# Side-chain edits in a minibinder against 2-iminobutanoate/2-iminopropanoate deaminase

The starting design was a 63-residue minibinder with an N-terminal loop followed by three helices. It could not be placed reliably on its target, 2-iminobutanoate/2-iminopropanoate deaminase. All structures and binding outcomes described here were computed, not measured.

Target sequence: MSRENISSGSTWEPIIGYSRAVKVGNQVFVSGTTGTGTDGRLVGPNDPEAQTLQALDNLEQALKRAGAELTHVVRTRIFVTQIDQWEKVARAHGKYFGEIRPATTLVEVKRLIDPEMLVEIEADAIILPA

Starting binder sequence: NPFHSFGLFGKLEPALRDLYEELKAKGGKDMEKLVRAFMKKHKIDSPIIFERMKAVLRKLLAQ

Modelled complex:
């Protein structure tokens, strides 16, 4: 069984000691992901639905780097700072996972690393033969 | 859980790139001084991060 640390290319990975994802055999563990756009800026200030949609796009790209896809996801954990907005977050999650239906946690946390970040999502995947 | 993913350190990634470019322009001189100044500016106070930042920057400069 082999282990591979999947990189996003960020120089912070070796400094902080984390990977974009870790692949062990057919299992992929994707690090928590926020709604940061391709220009490095957070999308949707004060908009948890927009941030969730962008976070899910980013998570899909990380899965692809590891040789996985959304259909392989078996677990999502969703961390929000505003639990009263849960329906907006869940609706965005359902747009990507409505047919896949991973085992899911949605909980409120006191803070994320940047106060503008309203949502962070991590995922576990198992790559199975078609 | 102290390390949720910061796959993007949003505002810090461009700052670290700027530090690398300044070091590159100086041929790697004054690395410790510049890294300590960066860490002070961004309120990072970890000897482990200091050593790892130097190691990563040395690697990048050797390319």
């Amino acid at each position: 069984m082999s282990r591979e640390n999947i990189s996003s290319g960020s120089t912070w990975e070796p400094i902080i000691g984390y990977s974009r994802a870790v692949k062990v055999g057919n299992q992929v563990f994707v690090s928590g992901t926020t709604g940061t756009g391709t220009d490095g800026r957070l999308v949707g200030p004060n908009d948890p639905e927009a941030q969730t949609l962008q976070a899910l796009d980013n998570l899909e790209q990380a899965l692809k780097r590891a040789g996985a896809e959304l259909t392989h996801v078996v677990r999502t954990r969703i961390f929000v700072t505003q639990i009263d907005q849960w329906e907006k977050v869940a609706r965005a999650h359902g747009k990507y996972f409505g047919e896949i239906r991973p085992a899911t946690t949605l909980v409120e946390v006191k803070r994320l690393i940047d106060p503008e970040m309203l949502v962070e999502i991590e995922a576990d995947a198992i790559i199975l033969p078609a | 859980n102290p390390f949720h993913s910061f796959g993007l350190f949003g505002k810090l990634e461009p700052a670290l790139r700027d530090l690398y470019e300044e070091l590159k322009a100086k041929g790697g001189k004054d690395m410790e001084k510049l890294v300590r100044a960066f860490m002070k500016k961004h309120k990072i106070d970890s000897p482990i991060i200091f050593e790892r930042m130097k190691a990563v920057l040395r690697k990048l400069l050797a390319q």

Each design was made from, and compared with, the best one so far, called the incumbent.

## Design 1: F6Y, G7S and E13R

Together, F6Y, G7S and E13R were predicted to be neutral for binding. They added two hydroxyl groups to the binder's loop and reversed a charge in its first helix. Neither version had a dependable pose from which to read contacts, and the starting design remained the incumbent.

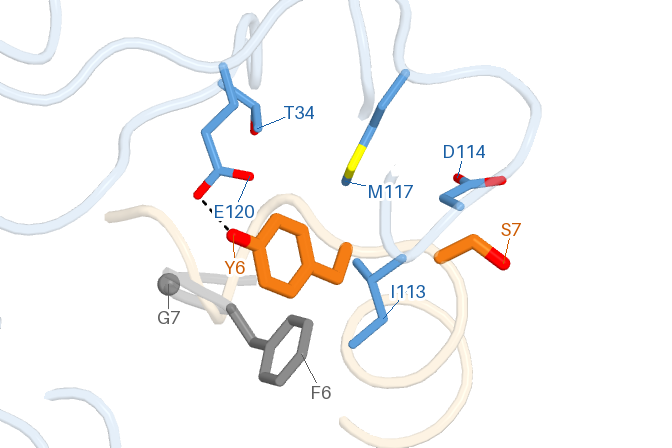
F6Y and G7S, with old side chains in gray overlaid on the new pose, new ones in orange, and target Thr34, Ile113, Asp114, Met117 and Glu120 in blue. Here and below, any dashes link polar atoms that lie close in one sampled model; the discussion ignores those that don't recur across predictions.

## Design 2: S5M, F9V and R52M

The combination of S5M, F9V and R52M underperformed the incumbent in the predictions. Two polar binder residues became methionines, and a loop aromatic shrank to valine. The placement stayed uncertain, leaving the decline unexplained, and the edits were dropped.

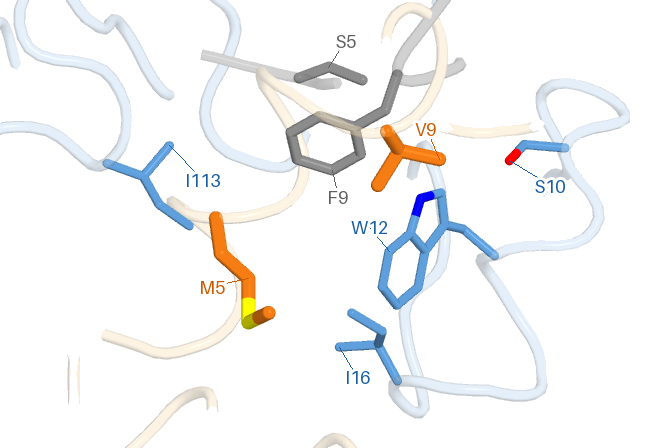
S5M and F9V, with the old binder overlaid on the new pose, beside target Ser10, Trp12, Ile16 and Ile113.

## Design 3: F6E

For modelled binding to the target, F6E was beneficial. The binder now adopted a credible pose, in which its loop residue Glu6 lay against target Arg20 and formed salt bridges with target Arg20 and Arg65. A carboxylate can pair with arginines as a phenyl ring cannot, which plausibly helped to locate the loop. This design became the incumbent.

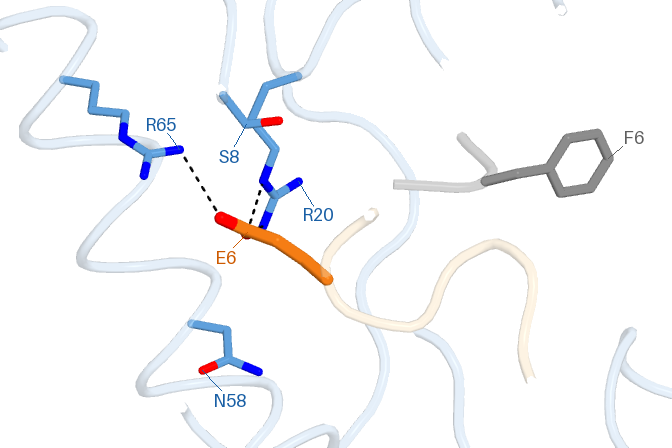
F6E, with the old binder overlaid on the new pose, beside target Ser8, Arg20, Asn58 and Arg65.

## Design 4: G10K

The calculation placed G10K below the incumbent. In the binder's loop, Gly10 had only grazed target Ile113, Asp114 and Met117, and with lysine there the pose became uncertain again. The long side chain may have been hard to accommodate, so glycine stayed.

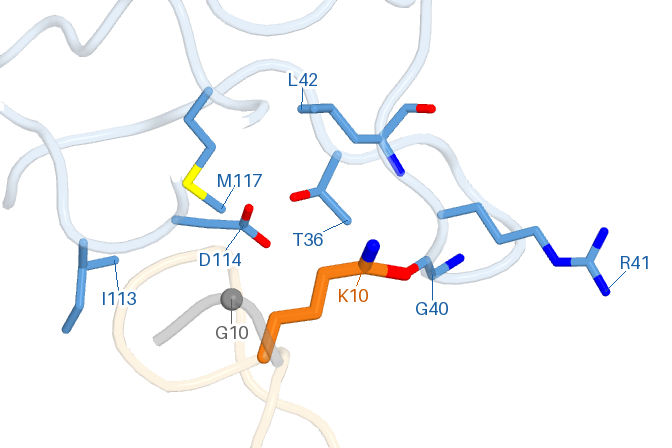
G10K among target residues including Thr36, Ile113, Asp114 and Met117.

## Design 5: L60V

The L60V variant's predicted affinity probably stayed level with the incumbent's. Binder Leu60, in the third helix, had brushed target Thr11, whereas valine made no lasting contact. Other contacts were both gained and lost, but the position itself appeared peripheral. The edit was not kept.

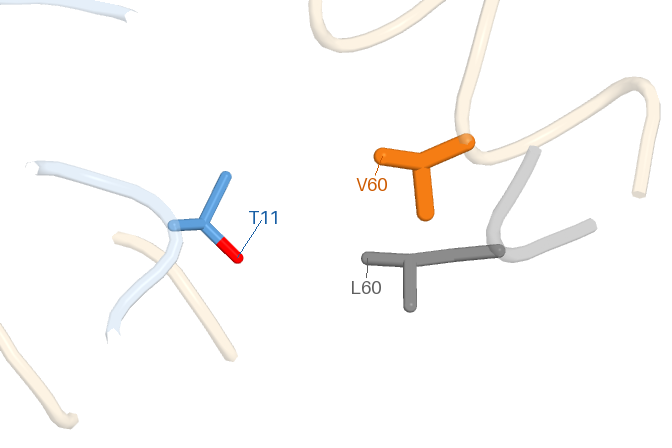
L60V beside target Thr11.

## Design 6: F3W

F3W was neutral for computed binding. Binder Phe3 had made a backbone hydrogen bond to target Trp12; tryptophan instead rested against target Thr11, while binder Gly7 gained a backbone hydrogen bond to target Thr36. These exchanges along the loop apparently balanced, and phenylalanine was retained.

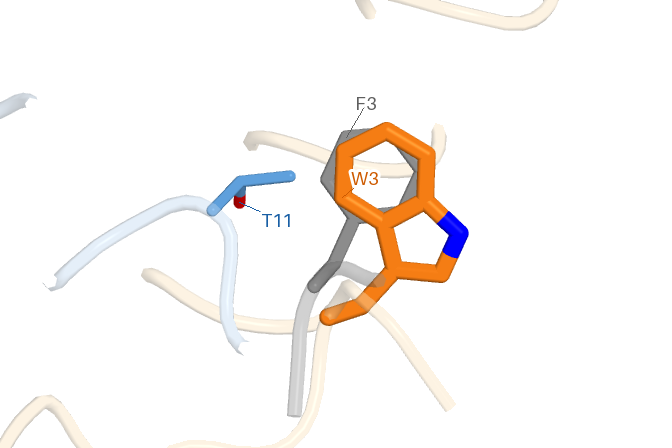
F3W beside target Thr11.

## Design 7: E6R

E6R was predicted to fall short of the incumbent. Binder Arg6 gave up the salt bridges to target Arg20 and Arg65, instead pairing its backbone with that of target Thr34 and both touching and hydrogen bonding to target Asn58. Binder Pro2 and His4 also lost backbone hydrogen bonds. A positive charge was plausibly unwelcome near two arginines, despite new contacts from the first helix, and the edit was discarded.

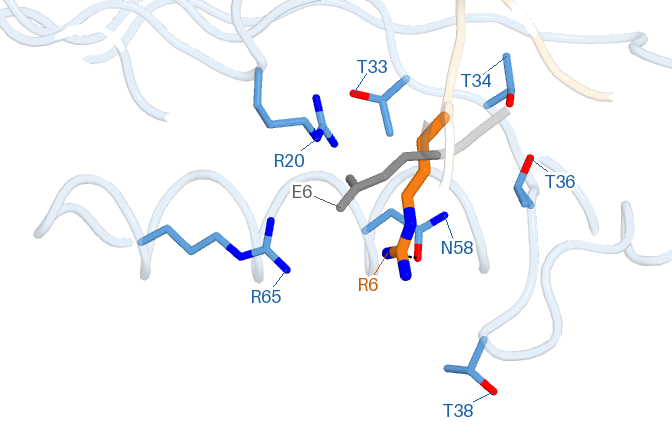
E6R among target residues including Arg20, Thr34, Asn58 and Arg65.

## Design 8: E13I

In the model, E13I was harmful to binding. Binder Glu13, in the first helix, had scarcely reached target Trp12, whereas isoleucine packed against that ring, as did binder Phe38. The added contacts did not explain the decline, although the lost charge may have mattered. Glutamate was kept.

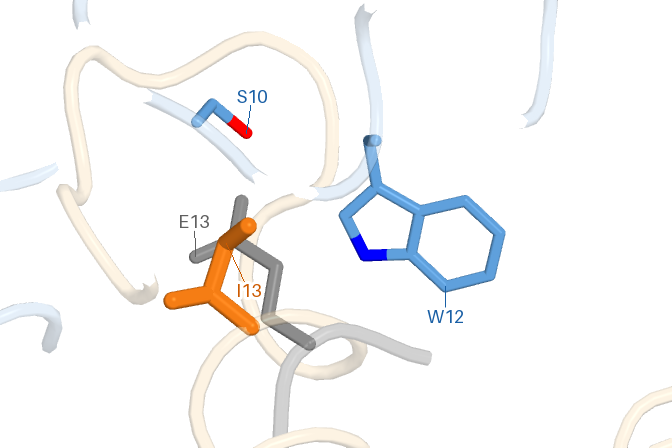
E13I beside target Ser10 and Trp12.

## Design 9: F3M, E6V and I49L

Evaluation of F3M, E6V and I49L put their predicted binding below the incumbent's. The pose shifted, and binder Met3 settled against target Ser8, Arg20, Ala62 and Arg65. Binder Val6 touched target Tyr18, Arg20 and Ser31 but could form no salt bridges, and binder Pro2 lost its hydrogen bonding to target Thr11. In the third helix, binder Leu49 only skimmed target Ile15 and Ile16, as isoleucine had. No single edit could be blamed, and none was carried forward.

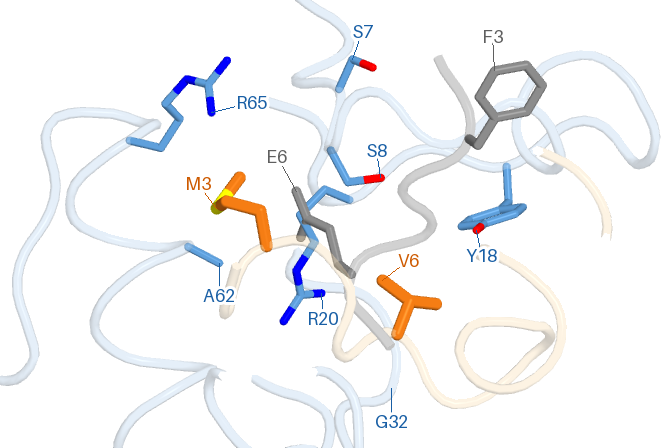
E6V and F3M, with the old binder overlaid on the new pose, among target residues including Ser8, Tyr18, Arg20 and Arg65.

## Design 10: L8P

The L8P variant's computed affinity probably rose far above the incumbent's. Binder Pro8 lay against target Tyr18 just as leucine had, but contacts changed around it. Binder Glu6 stopped packing against target Arg20, kept its salt bridges, and gained a backbone pairing with target Thr34 and contact with target Asn58. Binder Leu12 gained a backbone hydrogen bond to target Trp12, while binder His4 lost one to target Ser10.

Proline restricts backbone rotation, so it may have held the loop in a shape suited to this surface. The new incumbent carried F6E and L8P.

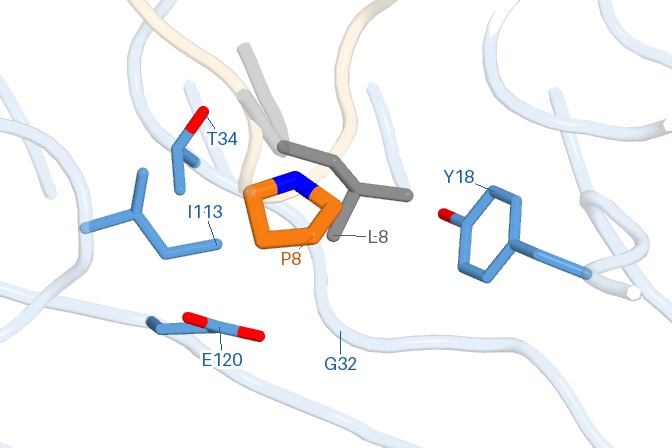
L8P with target Tyr18, Gly32, Thr34, Ile113 and Glu120.

## Design 11: P2K

P2K was strongly unfavorable for predicted binding. Binder Pro2 had been hydrogen bonded, backbone to backbone, with target Thr11, whereas lysine found no stable partner. Further along, binder Gly7 and Lys11 lost backbone hydrogen bonds to target Thr34 and Asp114, respectively. A more flexible N-terminus may have loosened the whole loop, and proline was retained.

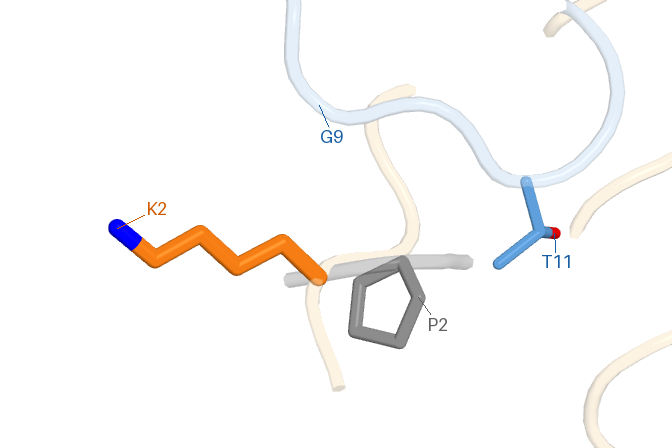
P2K beside target Gly9 and Thr11.

## Design 12: E6Y, G10S and L16F

The set E6Y, G10S and L16F roughly matched the incumbent in the predictions. Binder Tyr6 lost the salt bridges but preserved the contacts with target Thr34 and Asn58. Binder Ser10 hydrogen bonded to target Thr36, and binder Phe16, in the first helix, touched target Trp12 and Ile15 where leucine had touched Thr11 and Trp12. Binder His4 gained contacts as binder Lys11 and Leu12 lost some. Gains and losses may have cancelled, and the incumbent was unchanged.

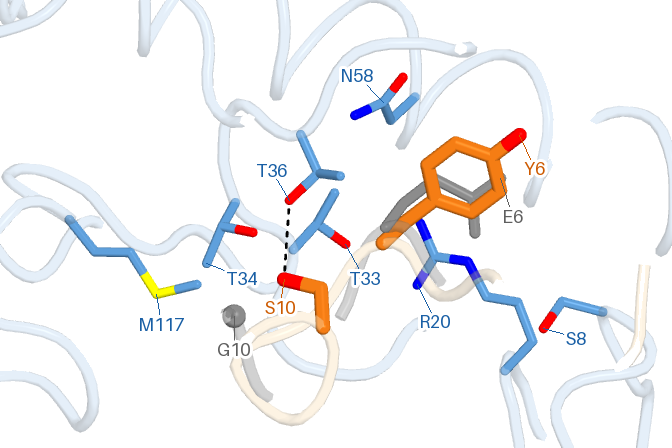
E6Y and G10S among target residues including Arg20, Thr34, Thr36 and Asn58.

## Design 13: F9M, K11N and L16F

Taken together, F9M, K11N and L16F benefited modelled binding. In the loop, binder Met9 met the same target residues as phenylalanine had (Trp12, Ile16 and Tyr18) with a more pliable side chain. In the first helix, binder Asn11 traded lysine's salt bridge to target Glu116 for an added hydrogen bond to target Asp114. Binder Phe16 kept leucine's contacts with target Thr11 and Trp12 and also reached Ile15.

A closer fit around the target's hydrophobic helix was a plausible cause, although this design could not separate the edits. All three passed into the new incumbent.

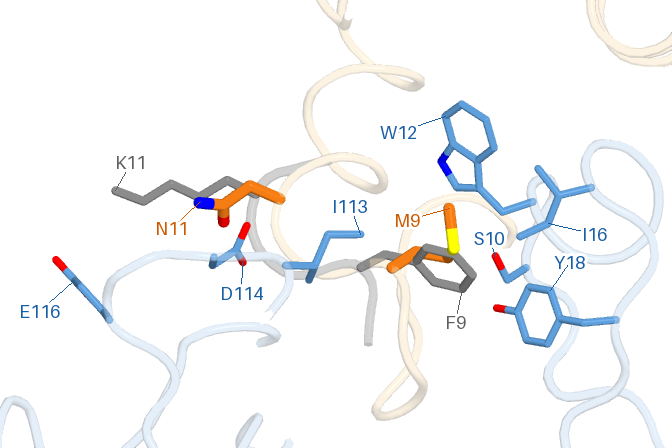
F9M and K11N among target residues including Trp12, Ile16, Tyr18, Asp114 and Glu116.

## Design 14: E13F

The calculation placed E13F far below the incumbent. By this stage binder Glu13 hydrogen bonded to target Ser10 and lay against target Trp12. Phenylalanine lost the bond and hardly met the ring, while binder Ser5 and Met9 lost contact with target Ser8 and Tyr18, respectively. The site seemed ill suited to a bulky nonpolar group, and the edit was rejected.

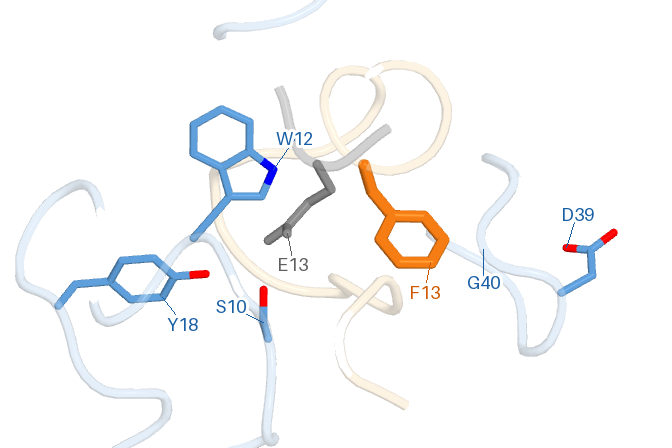
E13F among target residues including Ser10, Trp12 and Tyr18.

## Design 15: E13Q

The E13Q variant's predicted affinity probably sank far below the incumbent's. Yet binder Gln13 still packed against target Trp12 and hydrogen bonded to target Ser10, Thr11 and Trp12, while binder Ser5 exchanged target Ser8 for Thr36 and Gly40. These contacts did not account for so large a loss. Because glutamine is close to glutamate in shape but uncharged, the result suggested a role for the negative charge, consistent with E13I and E13F. Glutamate again stayed.

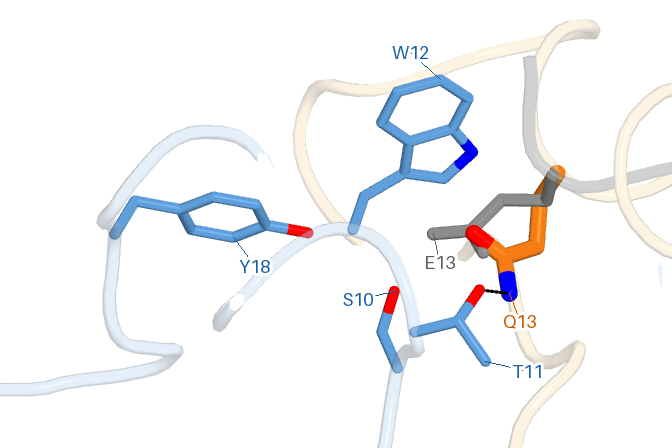
E13Q with target Ser10, Thr11, Trp12 and Tyr18.

## Design 16: N11K

The reversion N11K was predicted to be neutral for binding. Binder Lys11 lost asparagine's extra hydrogen bond to target Asp114 but kept the backbone bond and packing there. The gain in design 13 therefore probably came from F9M, L16F or both. The incumbent kept asparagine.

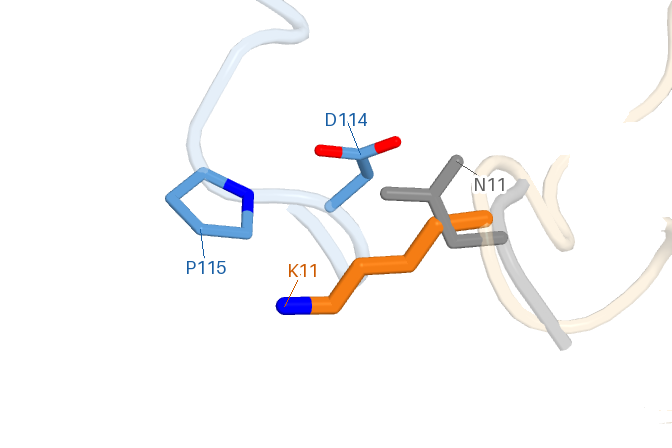
N11K beside target Asp114 and Pro115.

## The design carrying F6E, L8P, F9M, K11N and L16F

Design 13 was the best overall, with a confidently modelled interface and predicted binding far better than that of the starting design.

Final binder sequence: NPFHSEGPMGNLEPAFRDLYEELKAKGGKDMEKLVRAFMKKHKIDSPIIFERMKAVLRKLLAQ

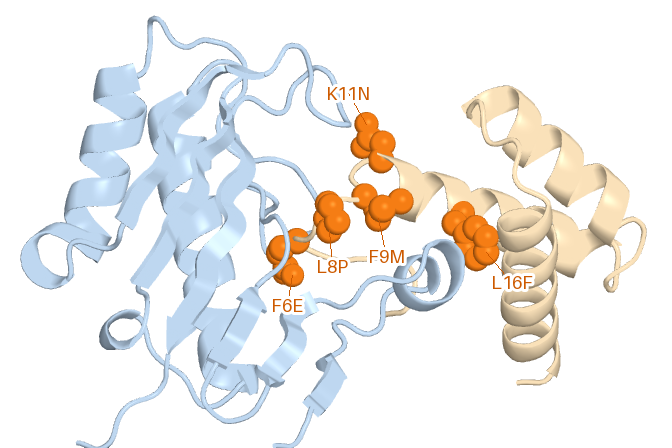
The whole final complex, with the target in pale blue, the binder in pale orange and side chains that differ from the start as orange spheres.

## What the target wanted from a binder

The predictions favored a restrained loop that bonded through its backbone: binder Pro2 at target Thr11, binder Glu6 at target Thr34, and binder Pro8 resting on target Tyr18. Glutamate was preferred to phenylalanine or arginine at binder position 6, although its early salt bridges were not evident in the final interface and tyrosine was tolerated alongside other edits.

They also favored hydrophobic cover for the target's helix from Thr11 to Ile16. Binder Met9, Leu12, Phe16 and Phe38 gathered around target Trp12, while binder Arg52, Met53 and Val56 lay against target Ile15. Beside this patch, binder position 13 did best with glutamate, bonded to target Ser10, whereas binder position 11 accepted either asparagine or lysine against target Asp114.

The predictions disfavored lysine at binder positions 2 and 10, arginine at position 6, and every uncharged replacement tried at position 13, even those that added packing or hydrogen bonds.